Side-chain changes in a minibinder against citrate lyase holo-[acyl-carrier protein] synthase

The starting design was a 64-residue, three-helix minibinder that lay against citrate lyase holo-[acyl-carrier protein] synthase from Proteiniclasticum, mainly through its first and third helices and the loop after helix 1. All structures and shifts in binding described here were computed, not measured.

Target sequence: MELLNLREERDHFEKELLEKYHGTLLTLRANFPGMDKRHEKADHAVEILLEEARGRFRPVHEERLNNAEGLQYFILLKESPAEVKQATLSLEENHPLGRLIDMDVRDEEKIWSRRDFSLPGRKCYLCDDLAVHCVRSQKHSREEVVSYFISKVDAYMKSGITQNHEK

Starting binder: MTFEEIMERIYFGEPIVGDDDQDYLILLIKKFINESIENKTLSDEKIEILKRLYKFYYDRYIGR

Predicted structure:
Amino acid sequence: MELLNLREERDHFEKELLEKYHGTLLTLRANFPGMDKRHEKADHAVEILLEEARGRFRPVHEERLNNAEGLQYFILLKESPAEVKQATLSLEENHPLGRLIDMDVRDEEKIWSRRDFSLPGRKCYLCDDLAVHCVRSQKHSREEVVSYFISKVDAYMKSGITQNHEK
Amino acid sequence: MTFEEIMERIYFGEPIVGDDDQDYLILLIKKFINESIENKTLSDEKIEILKRLYKFYYDRYIGR
Repeated sequence: MELLNLREERDHFEKELLEKYHGTLLTLRANFPGMDKRHEKADHAVEILLEEARGRFRPVHEERLNNAEGLQYFILLKESPAEVKQATLSLEENHPLGRLIDMDVRDEEKIWSRRDFSLPGRKCYLCDDLAVHCVRSQKHSREEVVSYFISKVDAYMKSGITQNHEK
Repeated sequence: MTFEEIMERIYFGEPIVGDDDQDYLILLIKKFINESIENKTLSDEKIEILKRLYKFYYDRYIGR
């Protein structure tokens, strides 16, 4: 299946980048549900968070992919994976679009996670429960999540200069 | 549950749970594969796709 091939190819690409540059790899993709992740609003959200990352870090190399997995950026950084992960967790929590973007942190050893900092799992998009509880119980439909995603991006773009720090 | 339904659950759930909580989705895939083989409810081609999907998530997030 094409999507699975693209995911396997992405994993190999990430390993090649780490082998060449050795630092910390930050990847940016939209947390857009479903099997086709190509969407104008998802692309906008990725690029907005990309600019935040460029402002917080000093990239040594960047790559871009755009395919059925959506718009994807790969950023090689000199900062430690722990430092990068803590910054991405802050962005996820505090940026108006932060929850909408998957900010994956990887080095040559592993993918860094909230568990590496003894933190609880990620919260749901739409409610105060853990995301895994909502997924397990199928509490929210794909339509609800997509509508929420689009509305958050639209609101952010319309405001232009001010940010709601609540989502 | 059908093949299309499990694929939808995985691709819907993955971006919502993120890198910390893939364990549930990984176990769901494994359970569905085992049940599908035991009950002979899926073609060999579809079972192979699910095994590749399981291997991708397991190797990437569990480290095996």

Helix 1 ran past target Pro33, Met35, Val135 and Arg142, the acidic loop faced target Arg114 and Arg115, and helix 3 followed the target's N-terminal helix. Below, changed residues always belong to the binder, and the partners they touch belong to the target.

The first mutant combined p.Glu8Trp, p.Arg9Phe and p.Tyr11Trp. Binder Glu8 had paired with Arg142, Arg9 had hydrogen-bonded to the Arg136 backbone, and Tyr11 had rested on Leu3, Arg7 and Met35. Computed binding went down. The new rings all found packing partners, but those polar links vanished and binder Phe12 slipped off Pro33, Ser141 and Val145, suggesting that the bulk displaced helix 1.

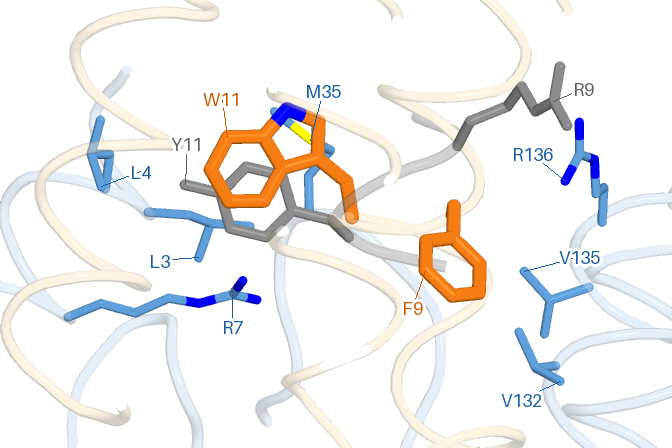
Binder p.Tyr11Trp and p.Arg9Phe near target Leu3, Met35 and Val135, with old side chains gray, new ones orange and target residues blue. Only one of the repeated predictions is pictured each time, with dashes for its possible hydrogen bonds; the description keeps to bonds found in a majority of the models.

Next came p.Arg9Asn, p.Tyr11Asn, p.Arg52Asn and p.Arg60His. Beyond the helix 1 contacts just described, Arg52 had engaged target Leu4, Asn5 and Glu8, and Arg60 had bridged to target Asp11, Glu14 and Asp104. This mutant underperformed badly in silico. It could not be placed reliably on the target, perhaps because several salt bridges were removed at once.

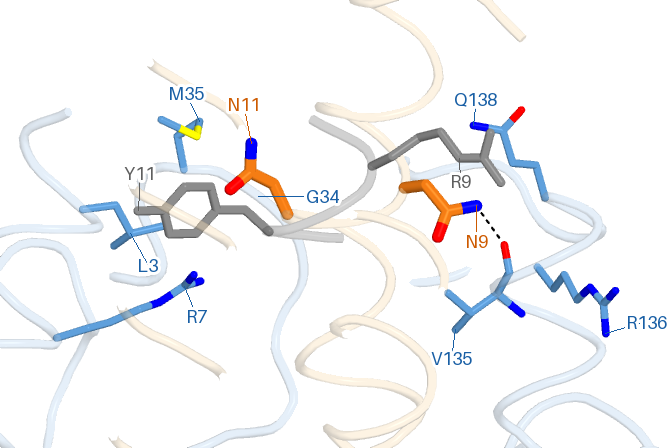
Binder p.Tyr11Asn and p.Arg9Asn with target Leu3, Met35, Arg136 and Gln138.

The changes p.Asp19Asn, p.Asp20Ile and p.Tyr57Thr replaced salt-bridge partners of Lys85 and Arg114 and a hydrogen-bond partner of Arg7, respectively. They were expected to hurt. Asn19 leaned on Arg122, Ile20 only grazed Val135, and Thr57 held no lasting contact. The loop had probably lost its attraction to this basic patch.

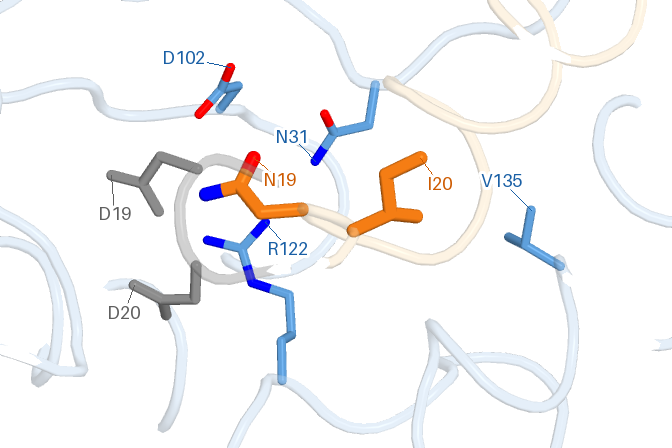
Binder p.Asp19Asn and p.Asp20Ile near target Arg122 and Val135, with the old binder overlaid on the new pose.

Another mutant carried p.Pro15Ser, p.Asp19Ala, p.Asp21Asn and p.Phe56Leu. Pro15 had touched Asn31 and Phe32, Asp19 had sat near both Lys85 and Asp104, Asp21 had met Val132, and Phe56 had covered target Arg7, Glu8 and Asp11. Computed binding went up, and this became the working design. Ser15 shifted to Pro33, while Asn21 and Leu56 kept the old partners. Ala19 packed against Asp104 and bonded through its backbone to Asp102, and binder Asp20 took over Lys85. Relief of repulsion from Asp104 was a plausible reason, though no change was isolated.

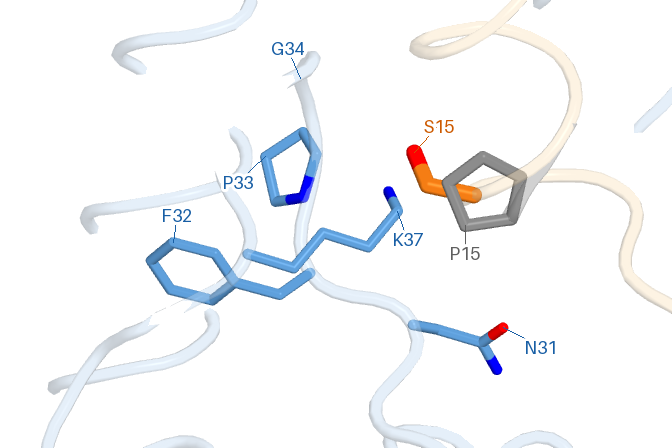
Binder p.Pro15Ser beside target Asn31, Phe32 and Pro33.

Onto that background went p.Phe3Ser, p.Asn21Ala, p.Arg52Met and p.Leu53Arg. Phe3 had no regular partner, Asn21 had touched Val132, and Arg52 and Leu53 had shared Leu4. Computed binding fell steeply, leaving no trustworthy pose. Methionine could not replace the polar bonds of Arg52, and a charge at 53 may have suited Leu4 poorly.

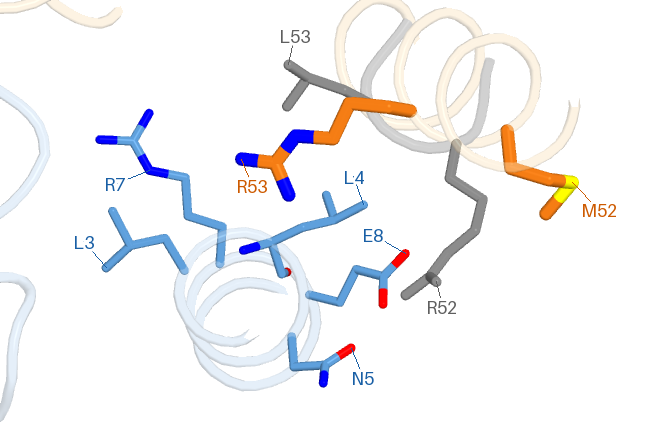
Binder p.Leu53Arg and p.Arg52Met, superimposed on the earlier design's pose, near target Leu4, Asn5 and Glu8.

The set p.Phe12Leu, p.Glu14Asp and p.Ala19Leu altered a ring seated among Pro33, Ser141, Arg142 and Val145, an acid paired with Arg7 and Arg29, and the alanine beside Asp104. It was expected to hurt considerably. Asp14 kept both salt bridges, but Leu12 missed Pro33, Leu19 packed against Asp102, and binder Asp20 lost its bridge to Arg114. Thinner packing at 12 and a disturbed loop were both possible causes.

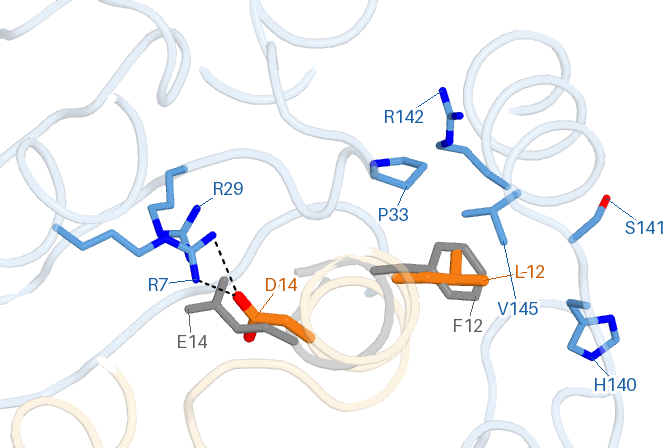
Binder p.Phe12Leu and p.Glu14Asp with target Arg7, Arg29, Pro33 and Arg142.

With p.Ser15Ala and p.Leu56Phe, the residues replaced had touched Pro33 and the target's Arg7, Glu8 and Asp11, respectively. Computed binding was essentially unchanged, and the working design stayed. Both new side chains kept the same partners, so these positions seemed to allow some latitude.

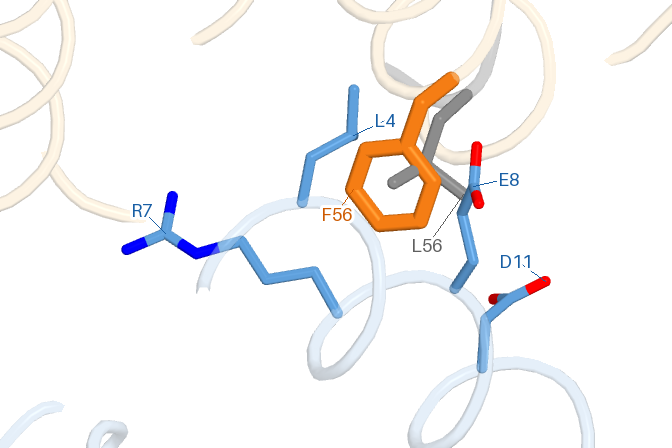
Binder p.Leu56Phe against target Leu4, Arg7, Glu8 and Asp11.

The pair p.Ile49Met and p.Arg52Ala followed. Ile49 had only brushed Leu4, whereas Arg52 had packed on it, hydrogen-bonded to Asn5 and paired with target Glu8. The mutant underperformed by a wide margin in silico. No dependable pose emerged, as with both earlier mutants lacking Arg52, which pointed to that arginine as an anchor, although it was never changed alone.

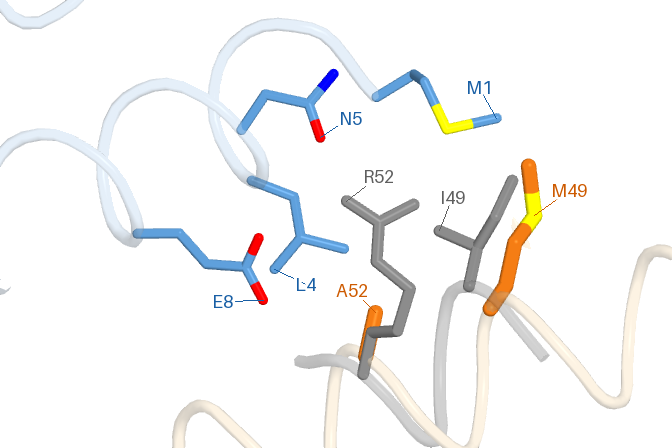
Binder p.Arg52Ala and p.Ile49Met near target Met1, Leu4, Asn5 and Glu8.

Then p.Glu14Asp returned alongside p.Leu25Met. Binder Glu14 had bridged to Arg7 and Arg29, while Leu25 had made no consistent contact. This pair outperformed the working design in silico and was carried forward. Asp14 kept only Arg7, Met25 just reached Val135, and binder Asp20 traded salt bridges with Lys85 and Arg122 for a bond to the Arg122 backbone. The contacts did not readily explain the gain.

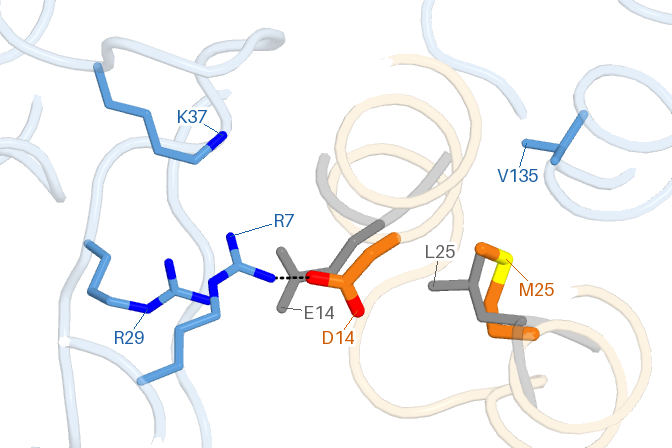
Binder p.Glu14Asp and p.Leu25Met with target Arg7, Arg29 and Val135.

A further mutant held p.Phe12Met, p.Asp14Lys, p.Val17Ile and p.Leu56Phe. Phe12 had filled its site between Pro33 and Val145, Asp14 had paired with Arg7, Val17 had touched Ala131, Val132 and Val135, and Leu56 had lain on the target's N-terminal helix. Computed binding dropped sharply. Ile17 and Phe56 kept their partners, but Met12 lost His140 and Ser141, and Lys14 reached Asp102 while sitting close to Arg29. That repulsion and the missing ring were the likeliest problems.

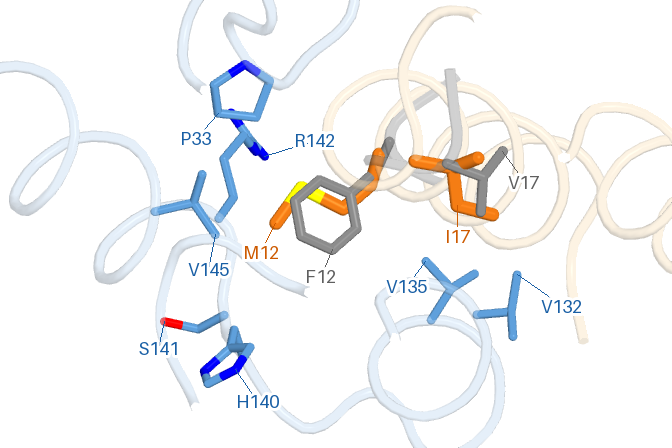
Binder p.Phe12Met and p.Val17Ile among target Pro33, Val132, Val135 and Arg142.

In the mutant with p.Val17Ile, p.Leu53Tyr and p.Tyr57Gln, the old residues had contacted the Val132 patch, Leu4 and Arg7, respectively. The combination was expected to hurt. Ile17 packed as valine had, and Tyr53 picked up a hydrogen bond to Arg7 as Gln57 let go. Binder Phe12 lost His140, but the contacts offered no clear cause.

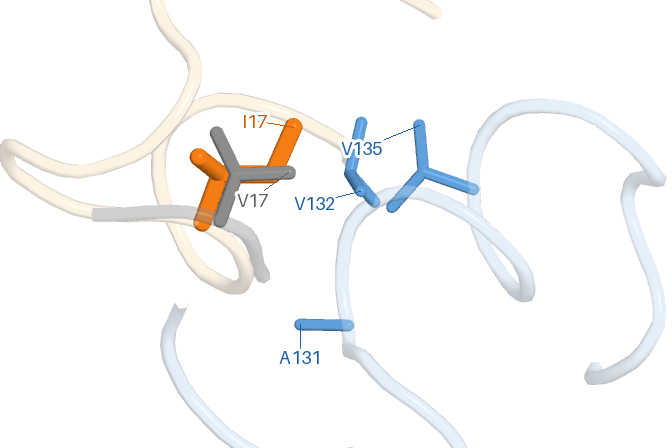
Binder p.Val17Ile against target Ala131, Val132 and Val135.

The next changes were p.Phe12Tyr, p.Ser15His, p.Gly18Lys and p.Asn21Tyr. Phe12 had occupied its usual site, Ser15 had bonded through its backbone to Asn31, Gly18 had skimmed Asp102 and Arg122, and Asn21 had met Val132. Computed binding went far down. Tyr12 lost Pro33, His15 touched Asn31 and Pro33, Tyr21 moved to Val135, and Lys18 paired with Asp102 close to the like-charged Arg29. Hydrogen bonds to target Arg99 and Arg114 disappeared, so the larger residues may have pushed the binder out of register.

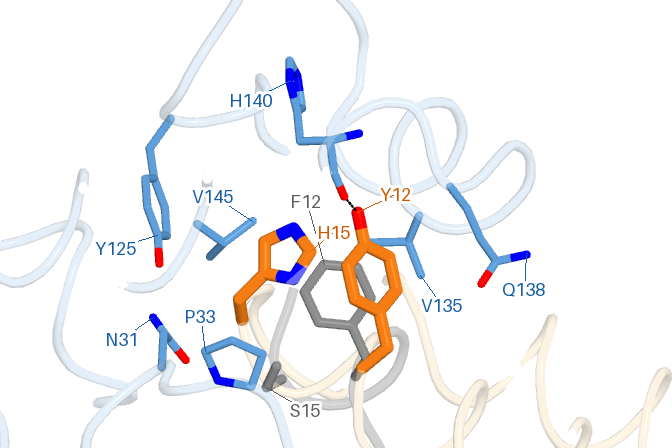
Binder p.Phe12Tyr and p.Ser15His near target Asn31, Pro33, His140 and Val145.

Together, p.Glu8Ala, p.Tyr11Glu, p.Asp20Glu and p.Arg60Trp altered the tyrosine on Leu3 and Met35 and the salt-bridge partners of target Arg142, Arg114, Asp11 and Glu14. The mutant underperformed severely in silico. Glu11 found Lys37, but Ala8 hardly reached Arg142, Glu20 left Arg114, and Trp60 kept only Ile111. One new ion pair apparently could not repay those lost.

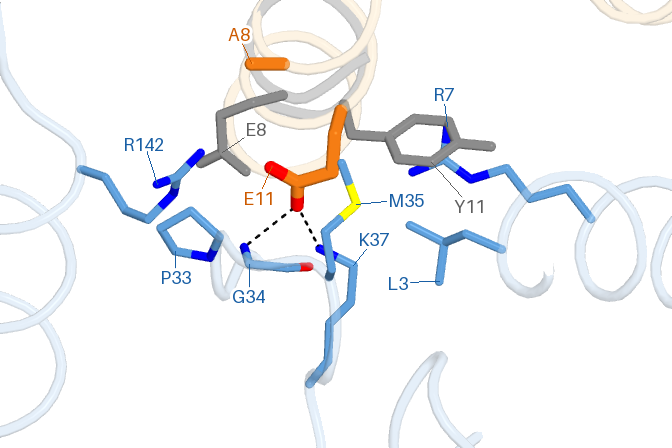
Binder p.Tyr11Glu and p.Glu8Ala with target Met35, Lys37 and Arg142.

After that came p.Gly13Val, p.Ile16Gln and p.Tyr57Ile. Gly13 had scarcely met Val135, Ile16 had packed on Tyr125, Ala131, Val135 and Val145, and Tyr57 had hydrogen-bonded to Arg7. Computed binding rose, and all three entered the working design. Val13 now rested on Val135, Gln16 retained Tyr125, Val135 and the backbone bond to Arg99, and Ile57 only brushed Arg7. Binder Glu8 and Arg9 gained bonds to the backbones of Met35 and Val135, so helix 1 may have settled more snugly.

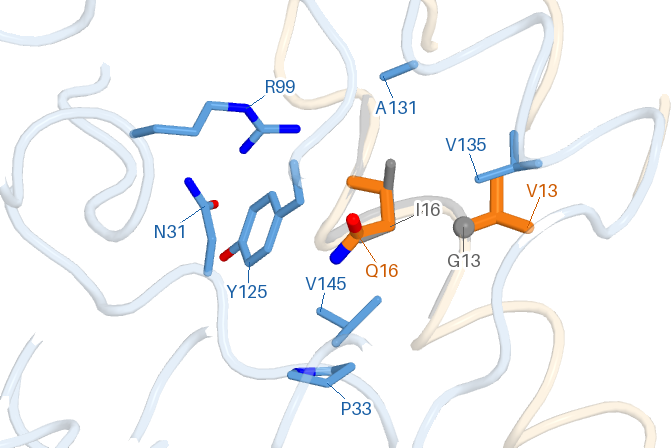
Binder p.Ile16Gln and p.Gly13Val near target Arg99, Tyr125 and Val135.

The trio p.Phe12Leu, p.Val13Thr and p.Asn21Phe changed the ring spanning Pro33, Val135, Ser141, Arg142 and Val145, plus residues on Val135 and Val132. It was expected to hurt greatly. Thr13 held Val135 and Phe21 added Gly121, but Leu12 kept only Pro33. Leucine again seemed too small for that site.

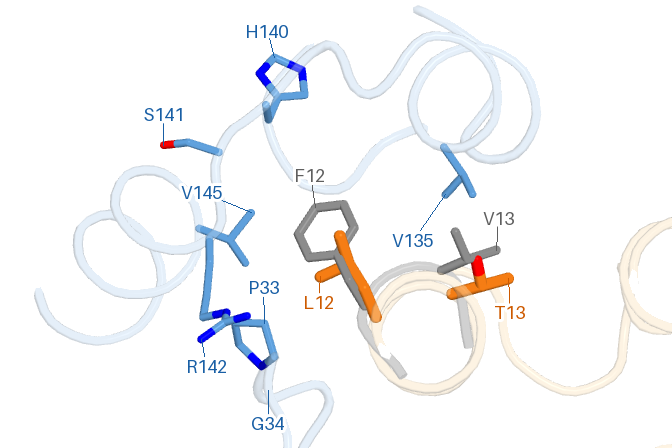
Binder p.Phe12Leu and p.Val13Thr among target Pro33, Val135, Arg142 and Val145.

Another set comprised p.Met7Ile, p.Asp14Asn, p.Ile57Val and p.Arg64Lys. Met7 had touched Met35, Asp14 had paired with Arg7, Ile57 had grazed it, and Arg64 had bonded to the Glu109 backbone. Computed binding declined. Ile7 and Val57 behaved like their predecessors, while Asn14 and Lys64 kept only faint contact, suggesting that the two lost polar links had been useful.

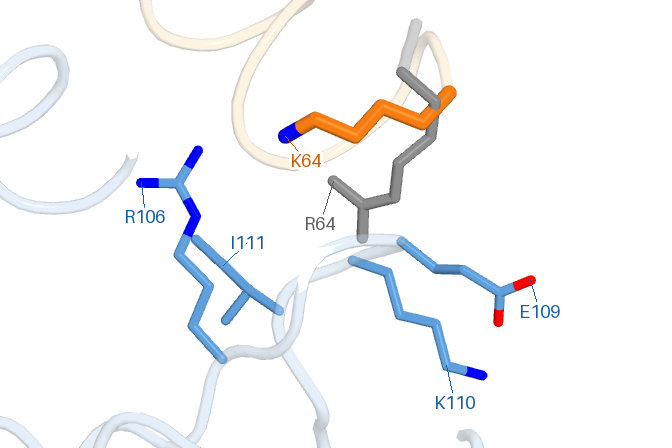
Binder p.Arg64Lys beside target Arg106, Glu109 and Ile111.

The pair p.Ile26Val and p.Ile57Tyr changed one residue with no stable target contact and another at the edge of Arg7. It underperformed in silico. Tyr57 regained its hydrogen bond to Arg7, while binder Asp20 lost its bond to the Arg114 backbone. Val26 might have loosened the binder's own packing, but the cause remained unclear.

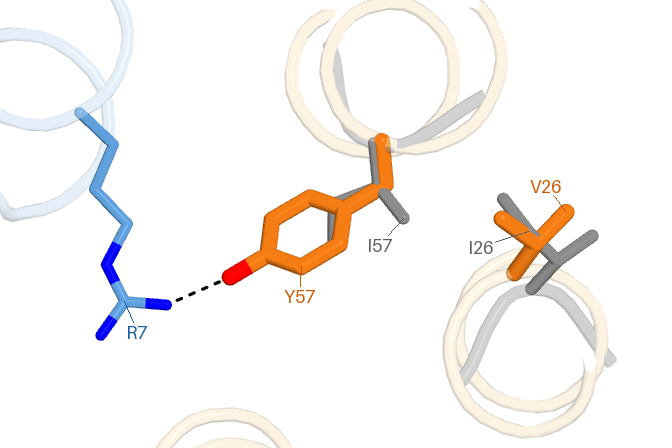
Binder p.Ile57Tyr and p.Ile26Val with target Arg7.

In the mutant bearing p.Gln16His, p.Asp20Gln, p.Asn21Lys and p.Leu56Asn, the old partners had included Arg99 and Tyr125 for Gln16, Arg114 for Asp20, Val132 for Asn21, and target Arg7, Glu8 and Asp11 for Leu56. Computed binding went down markedly. His16 lost Arg99 and Tyr125, Gln20 left Arg114 for neighboring residues, Lys21 approached Arg115, and Asn56 held only Arg7. A more positive loop probably suited this arginine-rich surface poorly.

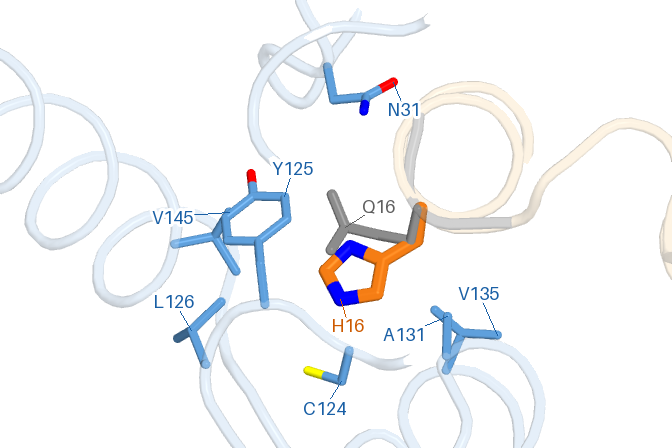
Binder p.Gln16His near target Tyr125, Val135 and Val145.

The changes p.Tyr11Arg and p.Tyr24Asn replaced one ring lying on Leu3, Gly34 and Met35 and another on Val132, Val135 and Arg136. They were expected to hurt substantially. Arg11 retained only Leu3, and Asn24 hydrogen-bonded to Arg136 but lost Val135. Polar side chains presumably covered these largely nonpolar patches less well.

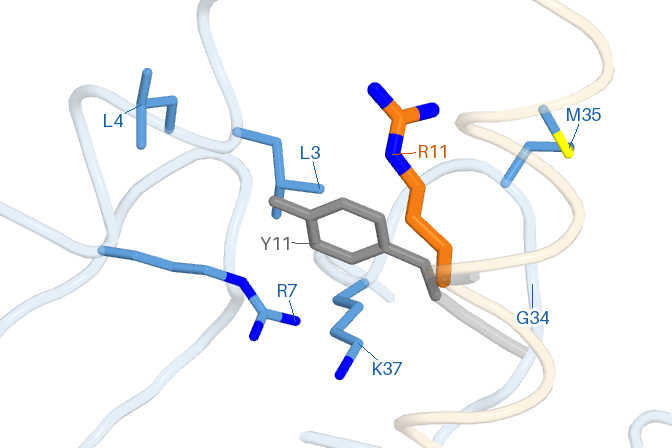
Binder p.Tyr11Arg beside target Leu3, Gly34 and Met35.

The best design overall carried p.Gly13Val, p.Glu14Asp, p.Pro15Ser, p.Ile16Gln, p.Asp19Ala, p.Asp21Asn, p.Leu25Met, p.Phe56Leu and p.Tyr57Ile. It far outperformed the starting design in silico, with a confidently predicted interface.

Final binder: MTFEEIMERIYFVDSQVGADNQDYMILLIKKFINESIENKTLSDEKIEILKRLYKLIYDRYIGR

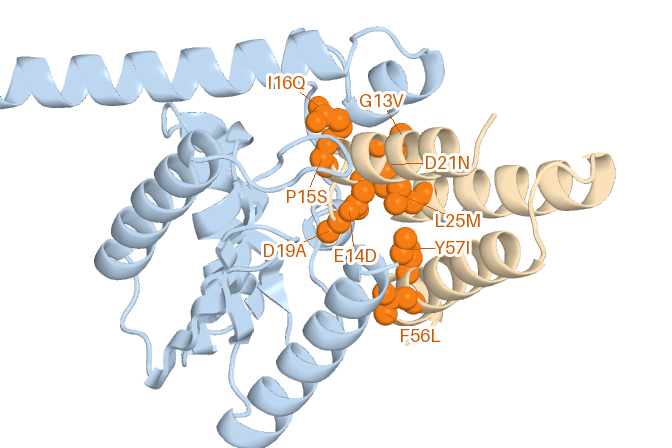
The whole final complex, with the target pale blue, the binder pale orange and side chains that differ from the start as orange spheres.

Because changes always came in groups, the lessons for single positions are inferences. On binder helix 1, the predictions favored Phe12 between target Pro33 and Val145, Tyr11 against Leu3 and Met35, valines at 13 and 17 on the Val132 and Val135 patch, and an acid at 14 facing Arg7. In the loop and helix 2, they favored a small neutral residue at 19 beside target Asp104, Asp20 reaching Arg114, and Tyr24 over the valine patch. On helix 3, they favored Arg52 against target Leu4, Asn5 and Glu8, leucine or phenylalanine at 56, and Arg60 among target Asp11, Glu14 and Asp104, while a hydrogen bond from 57 appeared dispensable.

The predictions argued most consistently against replacing binder Arg52 or Phe12, followed by Tyr11, Asp20 and Arg60. They also disfavored mutants with lysine at binder positions 14, 18 or 21, close to the target's arginines, or with bulky rings at 8, 9 or 21.